# Minibinder mutations against a nuclear transport factor 2 family protein

Target, a nuclear transport factor 2 family protein from Bacteroidota: MRYNILTQIFVGYLLIIATSCNSGERSIDKDRMHTEVVQAMDGMVMAWNDQKLEEALSYYWNSPDLVWINRTGVDKGYQPIFDAYLQDFQDRSKMGTYTYKLLHEEVLGSNAVFTTIEWKITMAEDTIGGVSSFIWKKIDGRWVITKEHAS

Starting binder, 69 residues: SILDQLSDRAQLALGAYLVERRRLRRRRREAGDPDGAEEEAALAEFLERVRERFPDERELIVEYIERNP

A model of the two together, with the target as the first chain:
């Protein structure tokens, strides 16, 4: 029995690459995207609850093209929203406790996921909250919110 | 409720103000603000911010504050 170790390594490498490229990634991309987006959402909420305002806001797309729709109009751009949050929460201890329930999730394509949540923040003597929908996109290897519609 | 009629951004800003109001009232009990001047100043500052950022929601925000003394 005579064989070349370099030939076996080369053949094994080609088989792994071919298998990885052709079948496995397509069949499980939705499950992985779901897991990654939920992890990003949990990371955003954990950062908020740890009073790490800048880290929590880093889950939003840092771009002038960020869109935030609410019942009174449309806000555009990351910087005005970031500045408003910094103004409201200069004292980070005012941020309260953020919780959410995932209501809906839909993979829209290879790098886009739609989510709808019911969110609540317990602050002062009341709990504030609502229902928000997000378009998550994977940009530079990170899942970030590119569009939000809050009702 | 009034809160359900507010945008999420207005709810967050109002919530942050209410936390500040609660702290100022605690300090007053500890004799830190005998005339309530700090609370009056905080409210005035918040209402100026509301006028600038949430003009269409201002009446609702004022109503909430008045009904929740």
């Amino acid at each position: 029995m005579r064989y070349n170790i370099l030939t076996q390594i080369f053949v094994g490498y080609l088989l792994i690459i071919a298998t990885s490229c052709n079948s496995g990634e397509r069949s499980i991309d939705k499950d992985r995207m779901h897991t990654e987006v939920v992890q990003a959402m949990d990371g955003m909420v954990m950062a908020w609850n740890d009073q790490k305002l800048e880290e929590a806001l880093s889950y939003y797309w840092n771009s002038p093209d960020l869109v935030w729709i609410n019942r009174t109009g449309v806000d555009k751009g990351y910087q005005p929203i970031f500045d408003a949050y910094l103004q409201d929460f200069q004292d980070r201890s005012k941020m309260g406790t953020y919780t959410y329930k995932l209501l809906h999730e839909e993979v829209l394509g290879s790098n886009a996921v739609f989510t709808t949540i019911e969110w609540k923040i317990t602050m002062a003597e009341d709990t504030i909250g609502g229902v928000s929908s997000f378009i998550w996109k994977k940009i530079d290897g990170r899942w970030v919110i590119t569009k939000e519609h809050a009702s | 409720s009034i809160l359900d009629q507010l945008s999420d951004r207005a709810q967050l800003a109002l919530g942050a103000y209410l936390v500040e109001r609660r702290r100022l009232r605690r300090r007053r009990r500890e004799a830190g603000d005998p005339d309530g001047a700090e609370e009056e100043a905080a409210l005035a500052e918040f209402l100026e911010r509301v006028r600038e950022r949430f003009p269409d929601e201002r009446e609702l925000i004022v109503e909430y504050i008045e009904r929740n003394p």

The target site combined aromatic and aliphatic side chains (Trp68, Tyr85, Phe89, Trp119, Ile128) with polar and charged ones, including Arg71, Gln87, Asp88, Asp91 and Lys94. The binder's first helix lay across this surface, with further contacts from its N-terminal loop and its other two helices. All structures and binding effects here were computed, not measured.

Each trial modified the best design so far, called the reference. Mutated residues always belong to the binder, and their contact partners to the target.

## Trial 1: Ala13Asn, Arg23Phe

In the first helix, Ala13 grazed target Asp88, while Arg23 formed a salt bridge with Asp91 and hydrogen bonds with Ser93. The calculation strongly disfavored the pair of mutations. No reliable pose emerged, perhaps partly because phenylalanine could supply neither polar interaction.

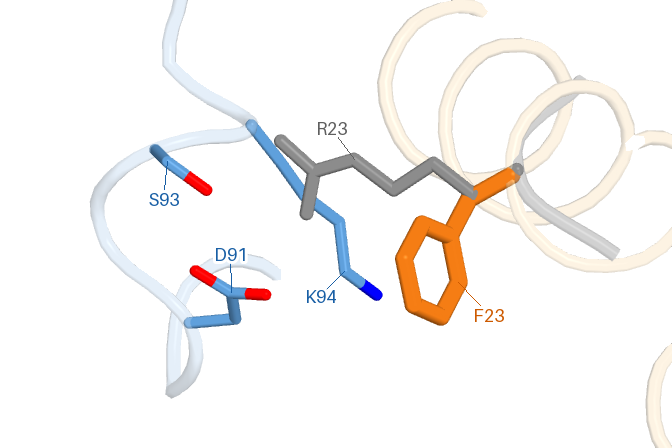
Arg23Phe overlaid on the earlier pose near Asp91, Ser93 and Lys94, with the old side chain gray, the new one orange and target residues blue. Each close-up shows one of several predicted models, with close polar atoms joined by dashes; a bond that most other predictions lack is treated as absent in the text.

## Trial 2: Arg53Lys, Glu57Asp

Second-helix Arg53 hydrogen-bonded to target Gln87 and paired with Asp88; third-helix Glu57 rested against Thr72. Predicted affinity decreased sharply, and the binder's placement became uncertain. Both charges were preserved, suggesting that reach or hydrogen-bond geometry mattered.

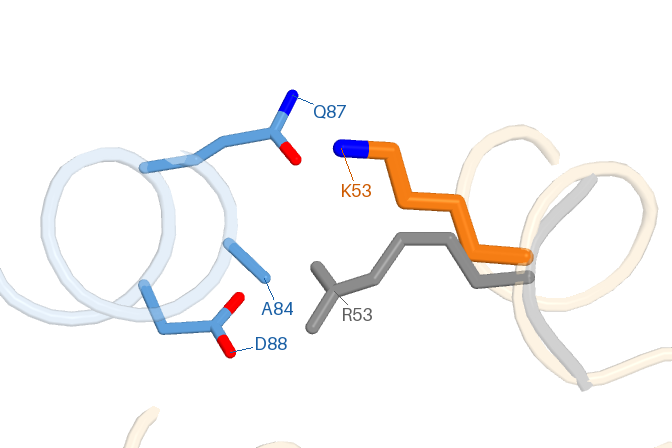
Arg53Lys overlaid on the earlier pose near target Ala84, Gln87 and Asp88.

## Trial 3: Asp8Thr, Arg23Lys, Glu45Arg

First-helix Asp8 hydrogen-bonded to target Trp68 and touched Trp119 and Ala150, close to the like charge of Glu148. Arg23 engaged Asp91 and Ser93, while second-helix Glu45 had no stable partner. Predicted affinity increased, and this became the reference.

Thr8 kept only the Trp119 contact, Lys23 retained the salt bridge and a Ser93 hydrogen bond, and Arg45 stayed unengaged. A more positive binder may have suited the site's acidic residues, but no single mutation could be credited.

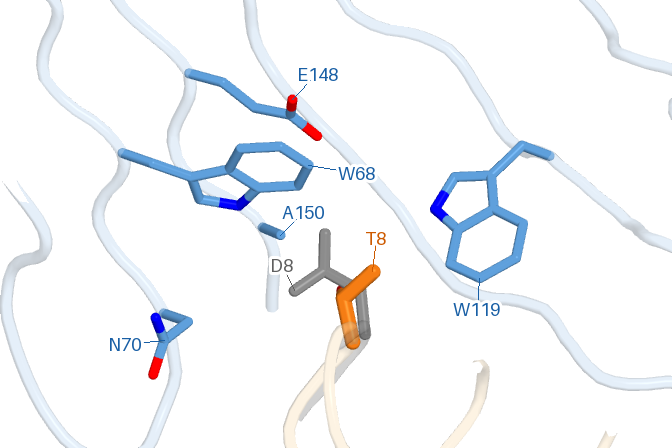
Asp8Thr near target Trp68, Trp119 and Glu148.

## Trial 4: Asp4Glu, Arg9Tyr, Leu18Arg

Loop residue Asp4 brushed target Arg71; in the first helix, Arg9 paired with Asp75 and Leu18 lay against Asp126. The variant was heavily disfavored by the calculation and had no dependable pose. Losing the Asp75 salt bridge to a neutral tyrosine was one plausible cause.

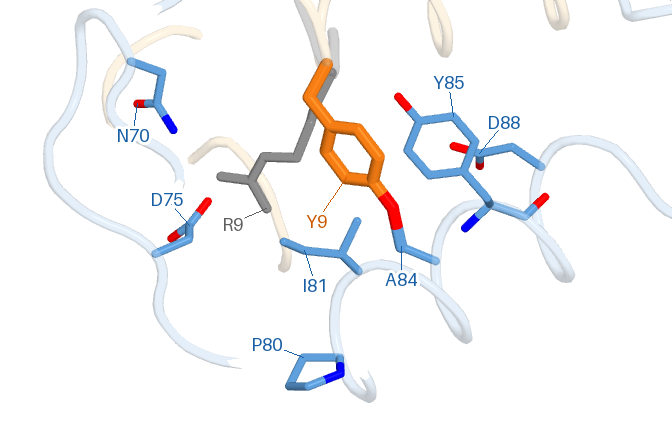
Arg9Tyr near target Asp75, Ile81 and Tyr85.

## Trial 5: Leu6Asn, Thr8Ile, Leu18Arg, Glu20Tyr

Leu6, in the loop, skimmed target Arg71. Thr8 touched Trp119, Leu18 touched Asp126, and first-helix Glu20 formed a salt bridge with Lys94. A large decrease in predicted affinity followed, with no trustworthy pose. Removing the charge at 20 or the polar group at 8 could have contributed.

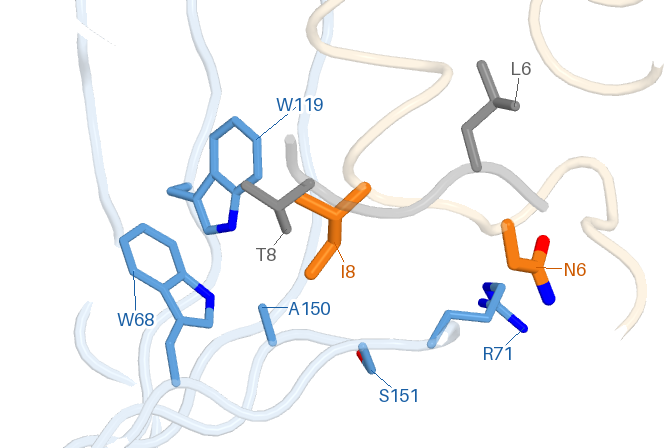
Thr8Ile and Leu6Asn overlaid on the earlier pose near target Trp68, Arg71 and Trp119.

## Trial 6: Arg9Asn, Ala16Tyr

Arg9 paired with target Asp75, and first-helix Ala16 nestled against Phe89 and Lys94. The calculation strongly disfavored these mutations and could not place the binder reliably. Asparagine lacked the charge for a salt bridge, and tyrosine may have crowded a space suited to a methyl group.

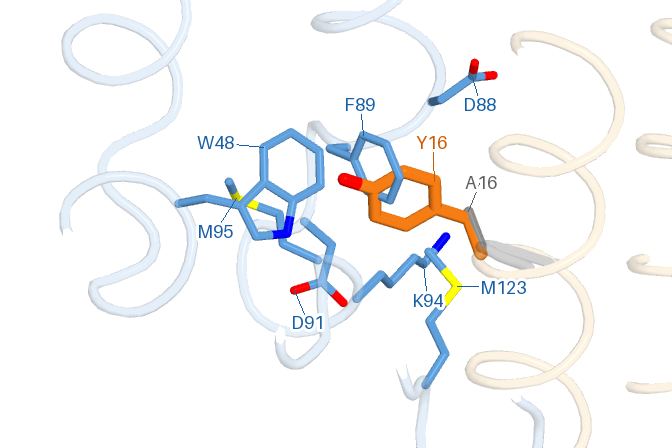
Ala16Tyr overlaid on the earlier pose near target Asp88, Phe89 and Lys94.

## Trial 7: Arg9Lys, Leu12Asp, Val19Trp

Along the first helix, Arg9 met target Asp75, Leu12 sat among Tyr85, Phe89 and Ile128, and Val19 touched Lys94 and Met123. Predicted affinity decreased steeply, leaving the pose unresolved. Burying a carboxylate among hydrophobic groups was probably costly, though either other mutation could also have hurt.

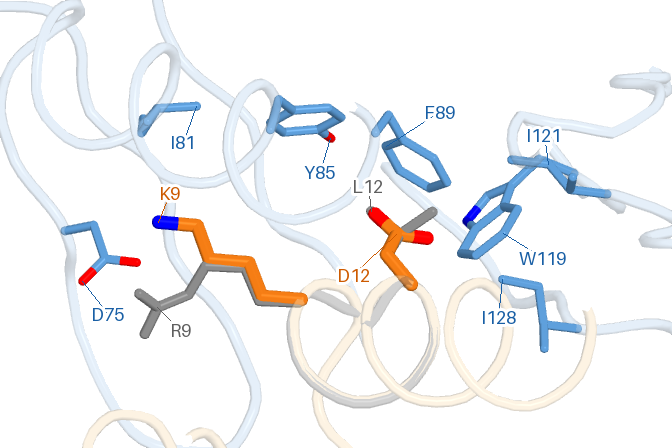
Leu12Asp and Arg9Lys overlaid on the earlier pose near target Asp75, Tyr85, Phe89 and Ile128.

## Trial 8: Leu12Ala, Arg22Lys, Glu57His

Leu12 occupied that hydrophobic patch, first-helix Arg22 touched target Ala124, and Glu57 touched Thr72. This set was strongly disfavored by the calculation. No convincing complex formed, possibly because alanine left the patch underfilled.

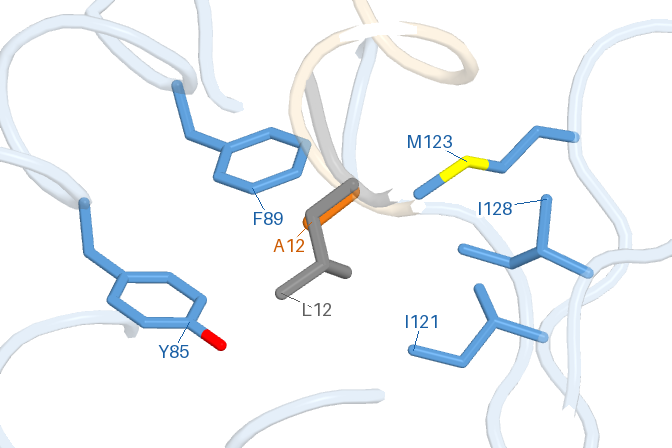
Leu12Ala near target Tyr85, Phe89 and Ile128.

## Trial 9: Ala13Asp, Ala16Ser, Arg53Glu

Ala13 lightly touched target Asp88, Ala16 met Phe89 and Lys94, and Arg53 engaged Gln87 and Asp88. Predicted affinity decreased greatly, and no clear pose remained. Two new carboxylates near Asp88 probably replaced attraction with repulsion.

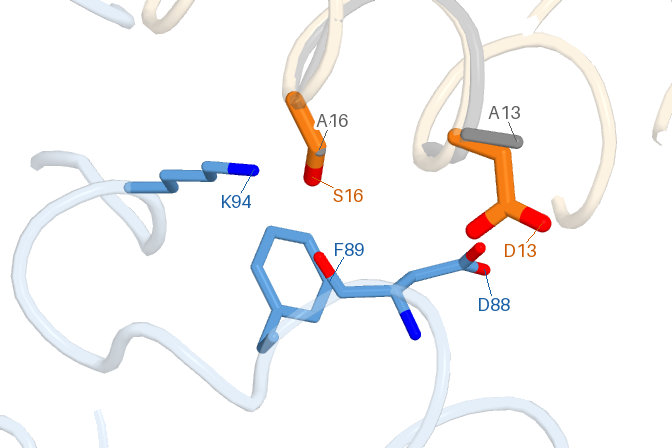
Ala16Ser and Ala13Asp overlaid on the earlier pose near target Asp88, Phe89 and Lys94.

## Trial 10: Lys23Arg, Arg49Lys, Arg53Asn

Lys23 engaged target Asp91 and Ser93. In the second helix, Arg49 leaned on Gln87, and Arg53 held Gln87 and Asp88. The calculation disfavored the variant.

Arg23 kept its partners and regained a hydrogen bond to the Ser93 backbone, Lys49 paired with Asp88, and Asn53 made no lasting contact. The gains apparently failed to offset the loss of Arg53, although that mutation was not isolated.

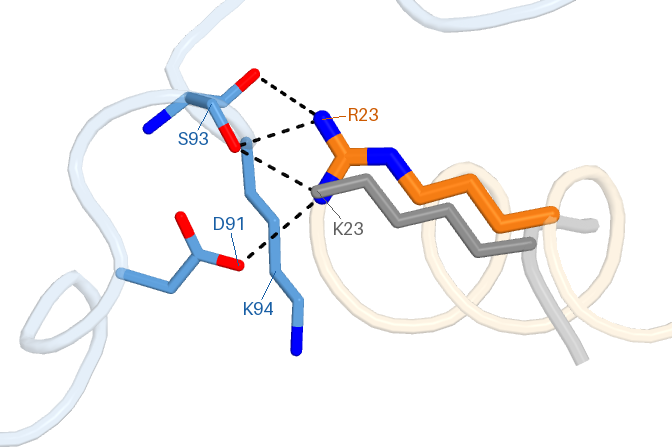
Lys23Arg near target Asp91, Ser93 and Lys94.

## Trial 11: Lys23His, Arg49Tyr

The reference still had Lys23 on target Asp91 and Ser93, and Arg49 on Gln87. Replacing them decreased predicted affinity sharply and left the pose in doubt. Histidine, shorter and mostly neutral, was probably a poor partner for Asp91.

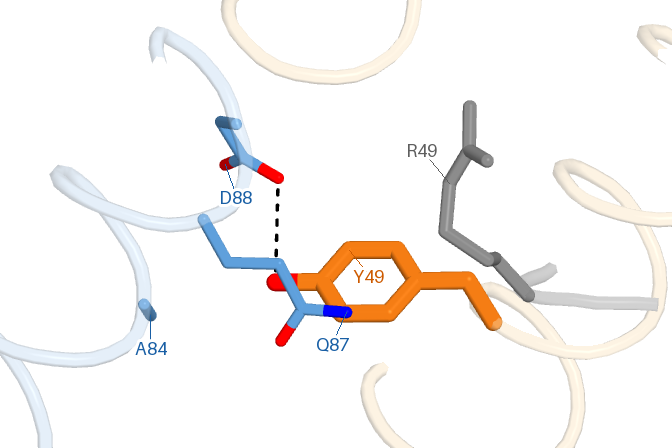
Arg49Tyr near target Ala84, Gln87 and Asp88.

## Trial 12: Asp4Ser, Gln5Arg, Thr8Asp, Leu12Ile

Asp4 grazed target Arg71, with which its loop neighbor Gln5 made a backbone hydrogen bond. Thr8 touched Trp119, and Leu12 met Tyr85, Phe89 and Ile128. The calculation favored this combination, which became the reference.

Ser4 now made the backbone bond, while Arg5 only brushed Arg71. Ile12 kept leucine's partners, and Asp8 recovered the Trp68 hydrogen bond and Ala150 contact, again near Glu148. In this setting those contacts may have outweighed the repulsion, but the mutations' effects could not be separated.

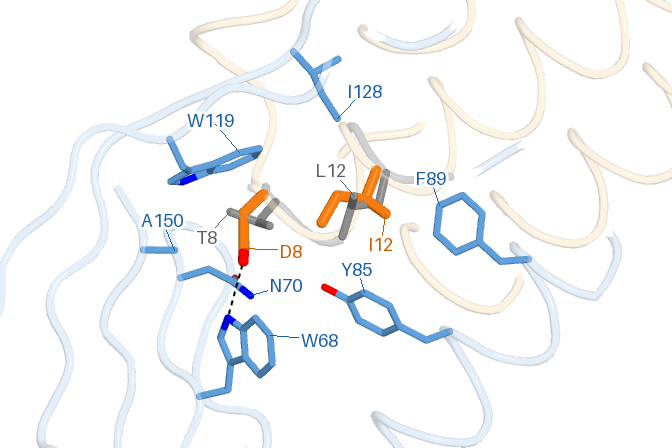
Leu12Ile and Thr8Asp near target Trp68, Tyr85, Phe89 and Trp119.

## Trial 13: Ser7Gln, Arg53Lys

Loop residue Ser7 rested on target Asn70, while Arg53 engaged Ala84, Gln87 and Asp88. Predicted affinity decreased greatly, with no reliable placement. As in trial 2, lysine may have failed to reproduce arginine's branched hydrogen bonding; glutamine might also have crowded Asn70.

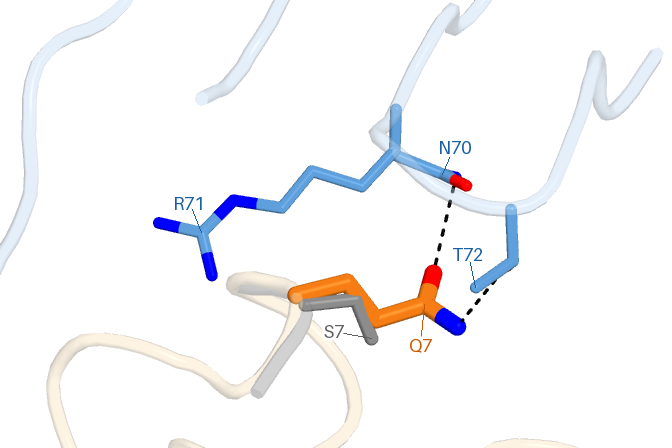
Ser7Gln near target Asn70, Arg71 and Thr72.

## Trial 14: Leu6Arg, Arg9Lys, Glu20Val

Leu6 made a backbone hydrogen bond with target Arg71, Arg9 paired with Asp75, and Glu20 paired with Lys94. The calculation heavily disfavored the changes and settled on no pose. Valine could not form a salt bridge, and Arg6 may have repelled target Arg71.

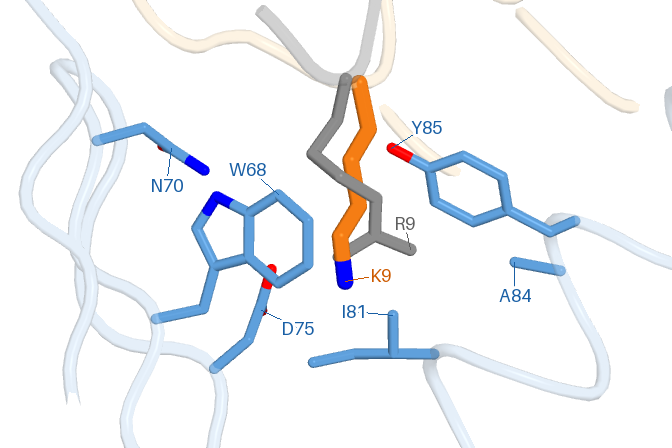
Arg9Lys overlaid on the earlier pose near target Asp75, Ile81 and Tyr85.

## Trial 15: Arg29Ala, Gly36Pro

Neither first-helix Arg29 nor loop residue Gly36 consistently touched the target. Predicted affinity was essentially unchanged, and the reference was retained. Both replacements also lay outside the interface, which probably explained the tolerance.

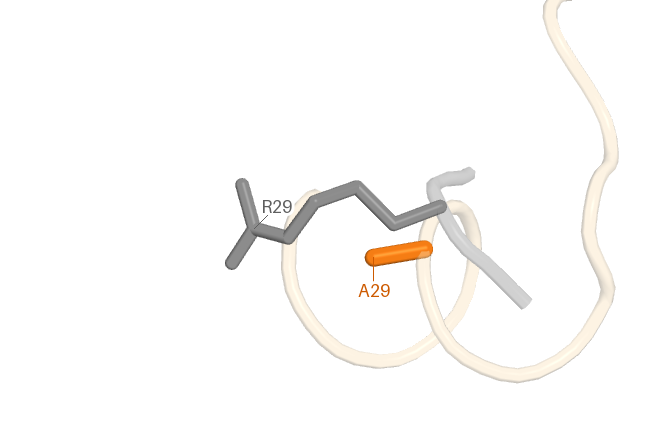
Arg29Ala, with no target residue close enough to draw.

## Trial 16: Asp8Ser, Val19Thr, Glu20Asp, Arg22Met

Asp8 contacted target Trp68, Trp119 and Ala150; Val19 touched Lys94 and Met123; Glu20 paired with Lys94; and Arg22 met Ala124. Predicted affinity stayed about level, so the mutations were not kept.

Ser8 hydrogen-bonded to Asn70 and touched Trp119, Thr19 met Lys94 and Ala124, and Met22 lay against Ala124 and Glu125. Asp20 preserved the salt bridge but approached the like charge of Asp91. Small gains and losses may have cancelled.

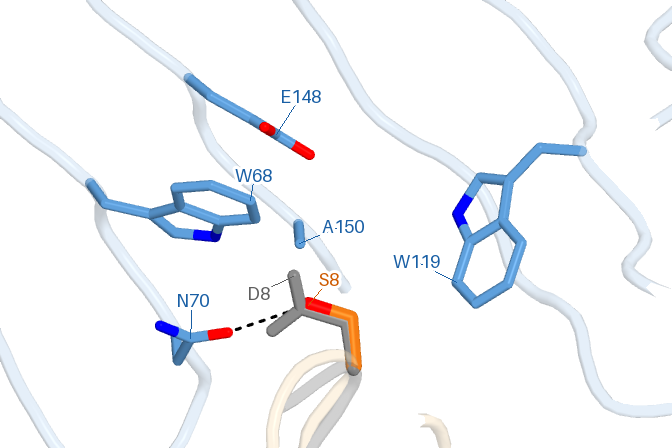
Asp8Ser near target Trp68, Asn70 and Trp119.

## Trial 17: Ser4Glu, Ile12Ala, Glu20Tyr

Ser4 made a backbone bond with target Arg71, Ile12 filled the hydrophobic patch, and Glu20 paired with Lys94. The variant was strongly disfavored by the calculation, its pose uncertain. Reduced packing and a lost salt bridge were plausible causes, echoing trials 8 and 5.

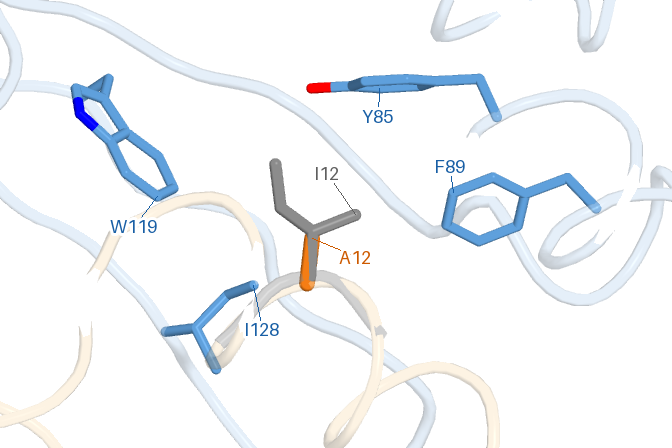
Ile12Ala overlaid on the earlier pose near target Tyr85, Phe89 and Ile128.

## Trial 18: Ser4Glu, Ile12Phe

Ser4 again began on target Arg71, and Ile12 among Tyr85, Phe89 and Ile128. Predicted affinity decreased steeply, without a credible pose. Phenylalanine may have been too bulky, but every variant carrying Glu4 also fared badly, so the cause remained ambiguous.

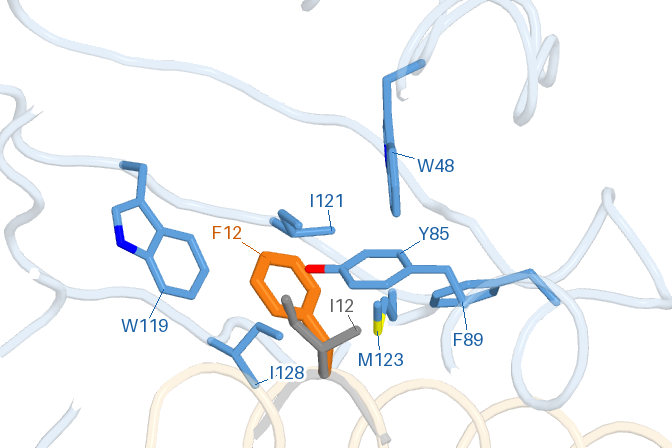
Ile12Phe overlaid on the earlier pose near target Tyr85, Phe89, Trp119 and Ile128.

## Trial 19: Arg26Glu, Arg28Ala

Both arginines sat in the first helix without a persistent target partner. Predicted affinity increased, and the variant became the reference. Glu26 and Ala28 were equally unengaged, so their contacts did not explain the gain.

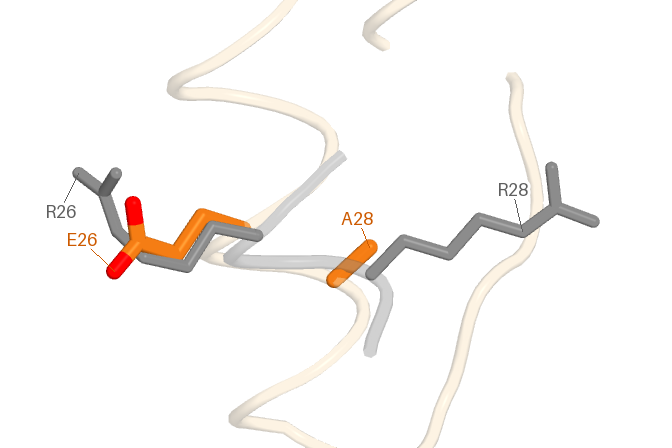
Arg26Glu and Arg28Ala, with no target residue close enough to draw.

## The final design and the target's preferences

The best design came from trial 19: SILSRLSDRAQIALGAYLVERRKLRERAREAGDPDGAEEEAALARFLERVRERFPDERELIVEYIERNP

It differed from the start by Asp4Ser, Gln5Arg, Leu12Ile, Arg23Lys, Arg26Glu, Arg28Ala and Glu45Arg, position 8 having returned to aspartate. The calculation strongly favored it over the starting binder and modelled its interface with confidence.

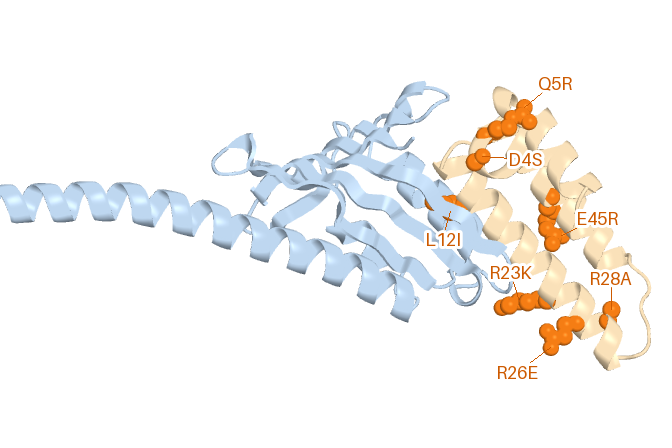
The final complex, with the target pale blue, the binder pale orange and side chains that differ from the start as orange spheres.

Because every trial combined mutations, preferences at single positions remained inferences. The predictions favored a first helix with leucine or isoleucine at 12 against target Tyr85, Phe89 and Ile128, alanine at 16, and compact valine or threonine at 19. Position 8 accepted small polar side chains (aspartate, threonine or serine) beside target Trp119. Binder Gln11 contacted target Ile128 and the Gly129 backbone but was never varied.

Around that core, the predictions favored complementary charges: binder Arg9 for target Asp75, an acid at 20 for Lys94, lysine or arginine at 23 for Asp91, and binder Arg53 for target Asp88 and neighboring Gln87. In the final model, binder Arg22 and Arg49 added salt bridges to target Glu125 and Asp88, while binder Ser4, Ser7 and Glu57 met target Arg71, Asn70 and Thr72.

The calculation disfavored combinations that put a tiny, charged or aromatic residue at 12, a large ring at 16 or 19, glutamate at 4, or acids beside target Asp88, as well as those that removed the charge at 9, 20, 23 or 53. Even lysine in place of arginine at 9 or 53 appeared only in strongly disfavored variants, suggesting that these positions needed arginine's shape as well as its charge.